# Mutating an antibody Fv against a peptidase A2 domain-containing protein

The surface covered by this antibody centred on a polar loop rich in serine and asparagine, flanked by strands and a short helix that offered some hydrophobic side chains. It belonged to a peptidase A2 domain-containing protein from the PVC group of bacteria.

Target sequence: MALIYHYKILPGKKGSKVKTPSIPVCFKGNSNLKMDVIALVDSGADCSVIPKGLAEVLNLDLTGPKQDSFGFGGKIECIESDVSITLRQNHEEHEFKIPILVSSDDSCPIILGRNKFFSKFKITFDGKHEKLILKKHTV

Starting Fv: VH: QVQLQQSGGGLVQPGGSMKIFCAASGFTGKIQKMDWVRQSPEKGLEWVAEIQLGYFPSETYYAESVKGRFTITRDDSKSRMSLQMNSLRAEDTGIYYCSGYYKNLFYWGQGTTVTVSS VL: DIQLTQTPLSLPVSLGDQASISCRSSQSLLQSNGNTDLHWYLQKPGQSPKLLIYKVSNRASGVPDRFSGSGSGTDFTLKISSVEAEDLGVYFCSQTTGDMTFGGGTKLEIK

Backbone model:
Amino acid sequence: MALIYHYKILPGKKGSKVKTPSIPVCFKGNSNLKMDVIALVDSGADCSVIPKGLAEVLNLDLTGPKQDSFGFGGKIECIESDVSITLRQNHEEHEFKIPILVSSDDSCPIILGRNKFFSKFKITFDGKHEKLILKKHTV
Amino acid sequence: QVQLQQSGGGLVQPGGSMKIFCAASGFTGKIQKMDWVRQSPEKGLEWVAEIQLGYFPSETYYAESVKGRFTITRDDSKSRMSLQMNSLRAEDTGIYYCSGYYKNLFYWGQGTTVTVSS
Amino acid sequence: DIQLTQTPLSLPVSLGDQASISCRSSQSLLQSNGNTDLHWYLQKPGQSPKLLIYKVSNRASGVPDRFSGSGSGTDFTLKISSVEAEDLGVYFCSQTTGDMTFGGGTKLEIK
Repeated sequence: MALIYHYKILPGKKGSKVKTPSIPVCFKGNSNLKMDVIALVDSGADCSVIPKGLAEVLNLDLTGPKQDSFGFGGKIECIESDVSITLRQNHEEHEFKIPILVSSDDSCPIILGRNKFFSKFKITFDGKHEKLILKKHTV
Repeated sequence: QVQLQQSGGGLVQPGGSMKIFCAASGFTGKIQKMDWVRQSPEKGLEWVAEIQLGYFPSETYYAESVKGRFTITRDDSKSRMSLQMNSLRAEDTGIYYCSGYYKNLFYWGQGTTVTVSS
Repeated sequence: DIQLTQTPLSLPVSLGDQASISCRSSQSLLQSNGNTDLHWYLQKPGQSPKLLIYKVSNRASGVPDRFSGSGSGTDFTLKISSVEAEDLGVYFCSQTTGDMTFGGGTKLEIK
């Protein structure tokens, strides 16, 4: 009925004791290429973001429109694409396509933003108990 | 010139063990995944196992018929993967191919015969 | 697992004939990202399978123009516009939408 996740420290944030609403997600590319990752669920992000290295591992389409974003070194180029993701817990499995931005900054976190992700679930951020609850809409 | 070269194989008794190998050469980039596929007159082409090679630790996947008995490993220093086959059964007999996926193309090794017979 | 059914099992031809081979899947191979990972191979006696067509209709490197693939959803076809002697052997369809599966094969042989 519902997917329940405890907050996690994002990979690559050594020394941090701050846990975030990050969940395990399977990203699926061409010809059943797959990678299990920890992704931040971010209601403040319009679109999901992944690093270019992950897109290359999955052989995703990188011929889409380019955008600029800003980071510490100045502009960061992003490419519009899409990817299939799977959320799996217990005996439940949910697979669907989301639009993504592929960031040339390989150090960027994997972010699940609002576009085509938040509409799939009723999402509860329980900050007191440091957990995230995803409940699929029934109709 | 891309090539997958297989080695190992031969005759083994039921219940025995065997290890077979697949070595890659000539690729200008990283092979994204590799699969073991076996062929027999009774079952045709049958997928056996897969390893995702784009990252560490590699994820591995197995057909239900071999799960718990077969193990894939990778050796990047030799650009080689192997399939350890334990508790072999007569139905494991066949020609074993490795297949590598690179930029939408599947490349195949030459095959190696595994015969499980008493 | 996704089952693939090929027809015919055997296809006798004369050189120069058009040949057509069908592959039907037990479920749609159209993925959520719009891709269809349906492929065609030729296996000649004593050899490993050789990729002919990937993703329904794309010819692999070095594959002659007489080979073409088509289809969508559950129904796929490989066509050979004018059969040559080097085309004889067993043809397989394969899908990689999920765990890899293969059709039973179609033997292309001389009448």

Every structure and effect described here was computed by a predictive model, not measured. Antibody residues carry H: or L: for the heavy or light chain and are numbered sequentially along each, while target residues have no prefix. Each variant was made from, and compared with, the template, meaning the best design up to that point.

1. I'd call L:S32V a predicted winner for binding. In CDR-L1, serine had hydrogen-bonded to S84, whereas valine rested against E95 and F96 on a target strand. A small hydrophobic group probably suited this surface better, and an unfavorable approach of H:E59 to D36 also disappeared. This variant became the template.

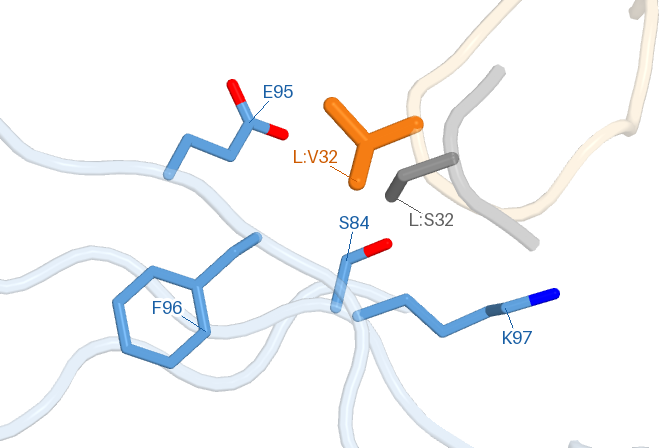
L:S32V, with the old side chain in gray, the new one in orange, and target residues S84, E95, F96 and K97 in blue. In every panel, a dashed line is a polar contact in that particular model; the description keeps to bonds found in a majority of the models.

2. The L:N35L variant was expected to bind on par with the template. This CDR-L1 position traded a hydrogen bond to N30 for a glancing contact, while H:Y55 picked up G53. The bond seemed dispensable, but the mutation was not kept.

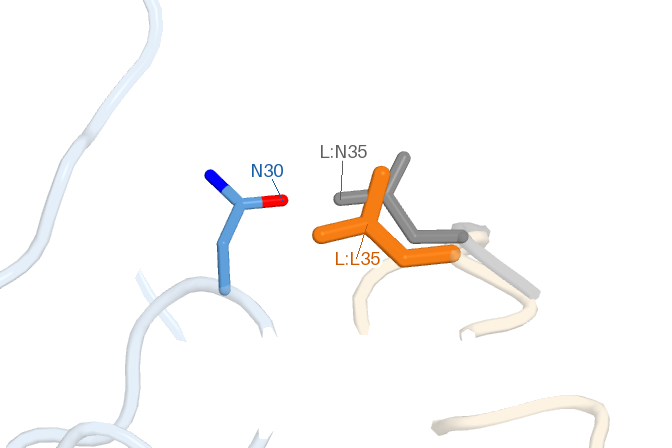
L:N35L beside target residue N30.

3. With H:F106L, the binder was predicted to bind far less avidly. The CDR-H3 phenylalanine had only grazed S31, and the variant could not be placed reliably on the target. Direct contacts did not explain the loss, though the ring may have supported the loop or the pairing of the chains.

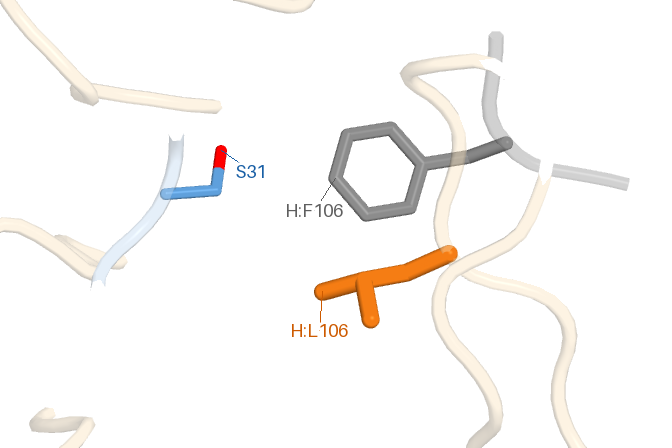
H:F106L with target residue S31.

4. The bottom line on H:N104D was improved predicted binding. Asparagine in CDR-H3 had hydrogen-bonded to N59 alone, while aspartate bonded to both N30 and N59, and L:K55 gave up its own bond to N30. A carboxylate accepts hydrogen bonds through both oxygens, which plausibly suited it to bridging two amides. The mutation was carried forward.

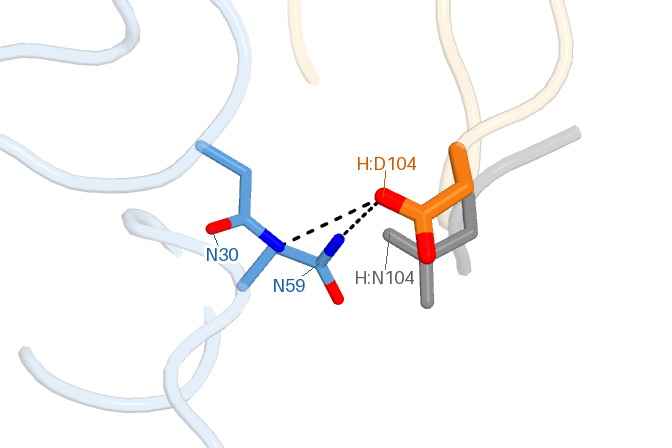
H:N104D with target residues N30 and N59.

5. The modelled affinity of H:L53N+L:D37E increased. In CDR-H2, leucine had made no consistent contact, and asparagine only brushed V57. In CDR-L1, glutamate kept aspartate's packing on S31 and its bond to that backbone, but lost the bond to the serine side chain. Elsewhere, H:K33 gained a bond to S31, H:Q32 gained one to N59, and H:Y55 reached P51, while L:T97 lost a backbone bond to K28. This comparison could not apportion the credit, and both mutations entered the template.

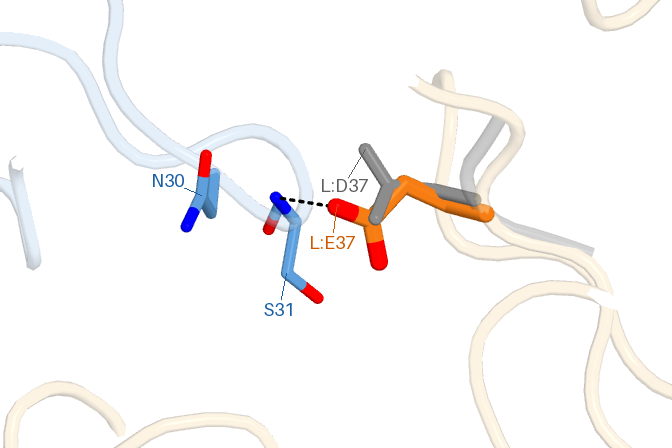
L:D37E with target residues N30 and S31.

6. I'd call L:N35E neutral for predicted binding. Like leucine, glutamate lost the hydrogen bond to N30 and merely skimmed it, suggesting that even a charge was tolerated here. The template kept its asparagine.

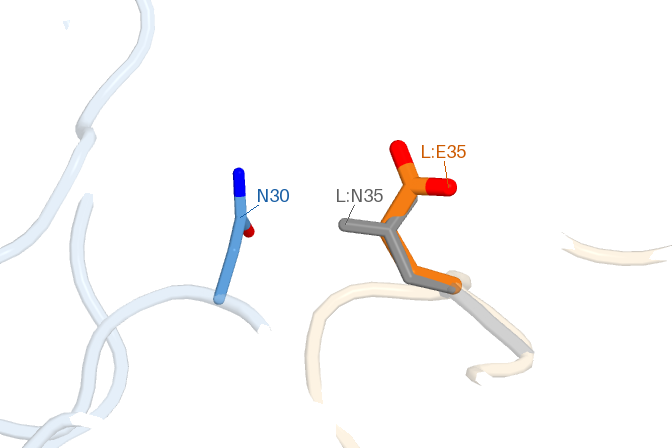
L:N35E beside target residue N30.

7. The H:D104E variant was expected to show far weaker binding than the template. The bonds to N30 and N59 both faded to marginal contacts. The bonds from H:Q32 to the E56 backbone and from H:K33 to the S31 side chain also went, as did the packing of H:Y101 on N59. Since the charge was unchanged, the extra methylene probably spoiled a close geometric fit.

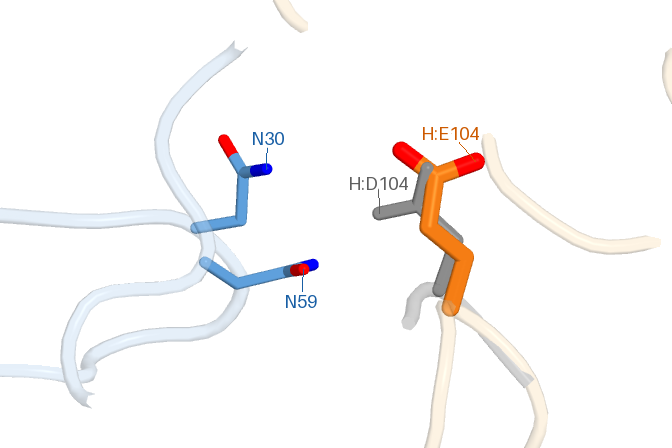
H:D104E with target residues N30 and N59.

8. With L:V32K, the binder was predicted to bind less avidly. The template's valine lay against E95, F96 and K97, but lysine retained only E95. A long, charged chain apparently covered this patch less well than a compact one, and repulsion from K97 may have contributed.

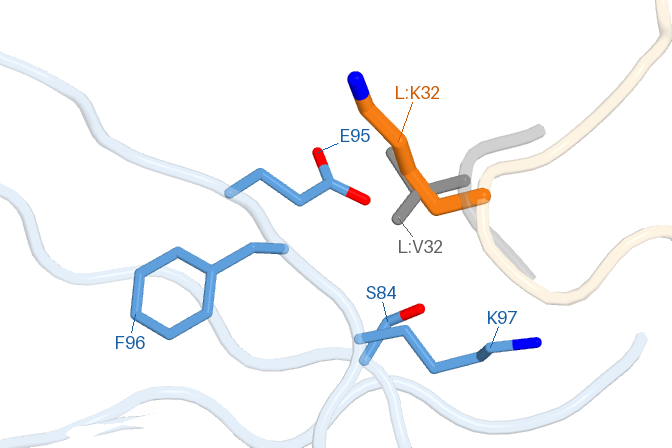
L:V32K with target residues S84, E95, F96 and K97.

9. The bottom line on H:N53S was essentially unchanged predicted binding. Asparagine had lightly touched V57, serine did the same to M35 and V57, and H:F56 gained contact with V37. Either small polar residue seemed acceptable, and the template stayed as it was.

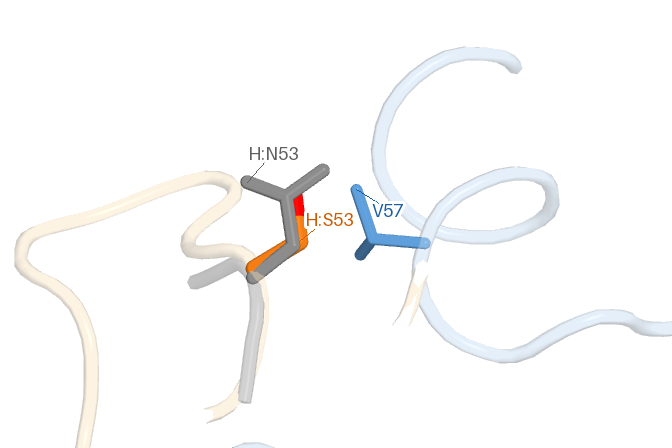
H:N53S beside target residue V57.

10. The computed affinity of H:Q32K+H:N53T decreased sharply. In CDR-H1, lysine preserved glutamine's contact with L33 and its bond to the E56 backbone, but neither packed against nor bonded to N59. Threonine lost the faint contact with V57, while L:V32 gained S84. Losing N59 was a plausible cause, although neither mutation was tested alone.

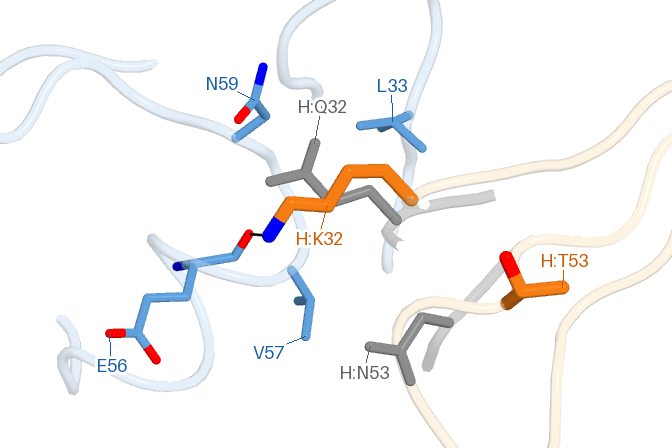
H:Q32K+H:N53T with target residues L33, E56, V57 and N59.

11. I'd rate L:N35Y as neutral for modelled binding. Tyrosine replaced the hydrogen bond to N30 with a slight touch and was not kept. With aliphatic, acidic and aromatic replacements all tolerated, this position appeared to contribute little.

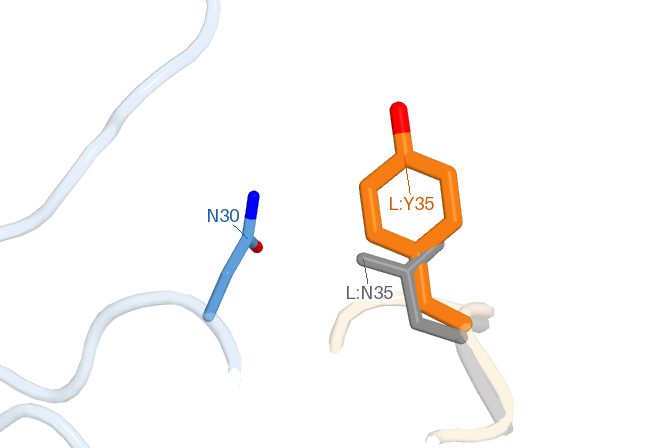
L:N35Y beside target residue N30.

12. The H:Y55L+H:D104T variant was expected to bind far more weakly than the template. The CDR-H2 tyrosine had spread across M35, P51, G53 and L54 and bonded to the D106 backbone, whereas leucine reached only G53 and V57. Threonine lost both of aspartate's bonds and scarcely met N59. Bonds from H:Q32 to E56, H:K33 to the S31 side chain and H:Y101 to N59 vanished too. The pattern resembled that of H:D104E, but either mutation could have contributed.

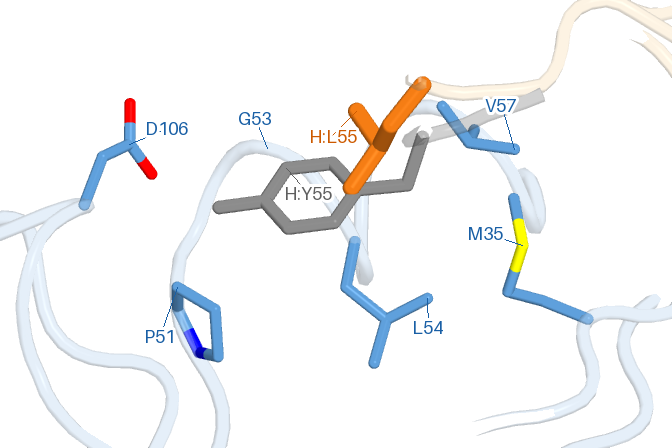
H:Y55L with target residues M35, P51, G53, L54, V57 and D106.

13. With the reversion L:E37D, the binder was predicted to bind about as avidly as the template. Both acids packed against S31 and bonded to its backbone, although H:K33 lost its bond to the S31 side chain with aspartate. This suggested that the gain in variant 5 had come mainly from H:L53N, perhaps through removal of the leucine, since serine had served equally well. The template retained L:E37.

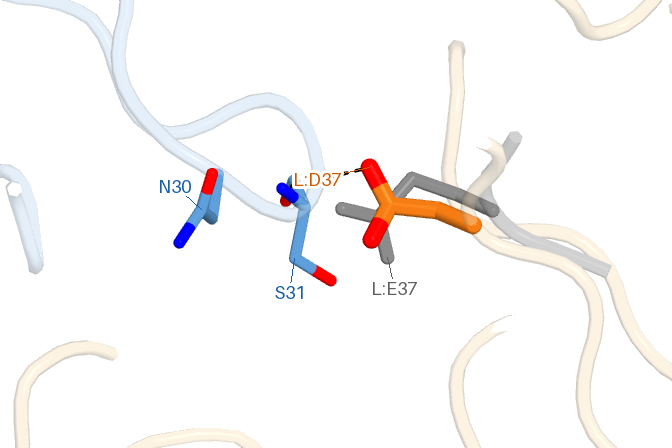
L:E37D with target residues N30 and S31.

14. The bottom line on H:Y101F was poorer predicted binding. The CDR-H3 ring still lay against S31, L33 and N59, but without its hydroxyl it could not bond to N59. H:Q32 gained contact with V57, and H:K33 lost its bond to the S31 side chain. That loss had been harmless in variant 13, so the missing hydroxyl was the likelier cause.

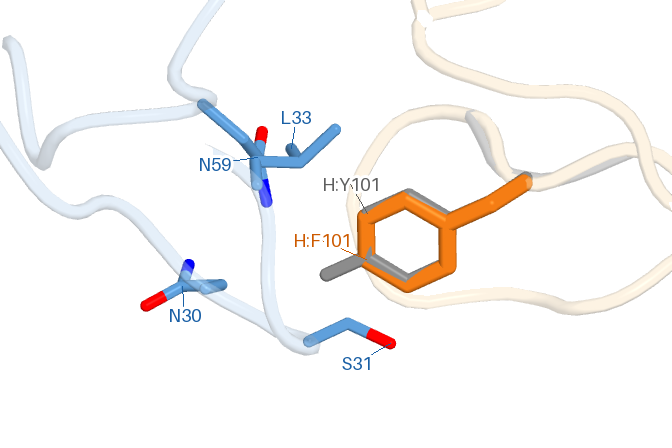
H:Y101F with target residues N30, S31, L33 and N59.

15. The modelled affinity of H:Q52T fell steeply. Glutamine in CDR-H2 had bonded to the backbone of N32 and K34 while resting on L33. Threonine, presumably too short to reach, made no lasting contact. New packing of H:Q32 and H:N53 against V57 did not compensate.

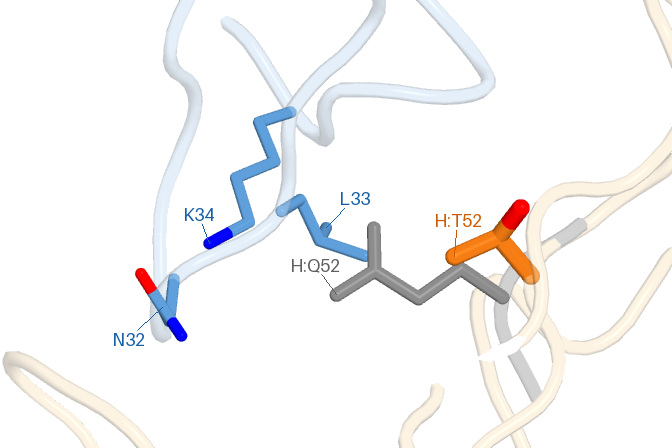
H:Q52T with target residues N32, L33 and K34.

16. I'd call H:K33I+L:G98E a predicted loser by a wide margin. In CDR-H1, lysine had bonded twice to S31 and packed against S31 and L33, whereas isoleucine only packed against N32 and L33. In CDR-L3, glutamate lost the backbone bond that glycine had made to N32. H:E50 gained a bond to N32 and H:F56 reached V37, but H:E59 again approached the like-charged D36. H:Q32 also lost its bond to N59, and packing disappeared between H:Y101 and N59 and between L:T96 and S31. The fit around the loop seemed broadly disturbed, and neither mutation could be singled out.

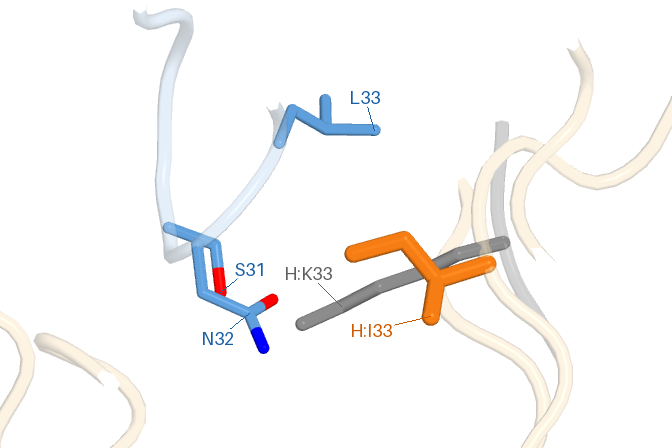
H:K33I with target residues S31, N32 and L33.

The best design overall was variant 5, which carried H:L53N+H:N104D+L:S32V+L:D37E. It was predicted to bind far better than the starting Fv, with moderate confidence in the modelled interface.

Final Fv: VH: QVQLQQSGGGLVQPGGSMKIFCAASGFTGKIQKMDWVRQSPEKGLEWVAEIQNGYFPSETYYAESVKGRFTITRDDSKSRMSLQMNSLRAEDTGIYYCSGYYKDLFYWGQGTTVTVSS VL: DIQLTQTPLSLPVSLGDQASISCRSSQSLLQVNGNTELHWYLQKPGQSPKLLIYKVSNRASGVPDRFSGSGSGTDFTLKISSVEAEDLGVYFCSQTTGDMTFGGGTKLEIK

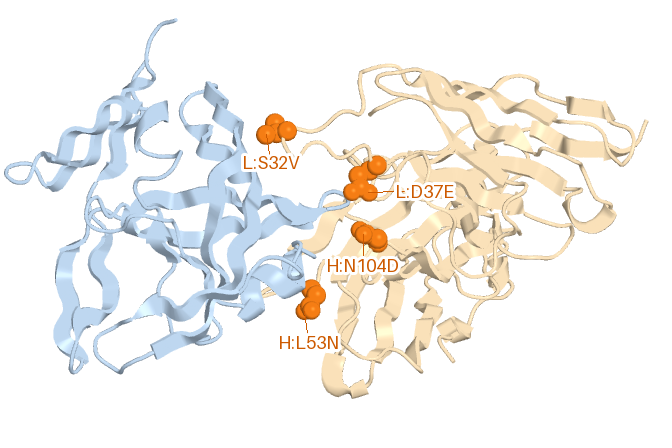
The whole final complex, with the target in pale blue, the binder in pale orange and the side chains that differ from the start as orange spheres.

Overall, the predictions favored precise hydrogen bonding to the target's N30 to K34 stretch and to N59. That meant aspartate at H:104 to bridge N30 and N59, tyrosine at H:101 with its hydroxyl intact, and glutamine at H:52 to reach the target backbone. They also favored a compact hydrophobic valine at L:32, a small polar asparagine or serine at H:53, and phenylalanine at H:106 despite its minimal contact. H:Q32, H:K33, H:Y55 and L:G98 looked worth preserving, though each was changed only as part of a pair. Either acid served at L:37, and L:35 accepted every replacement tried. The changes to avoid were lengthening H:D104, shortening H:Q52, removing the hydroxyl of H:Y101 or the ring of H:F106, and placing lysine at L:32.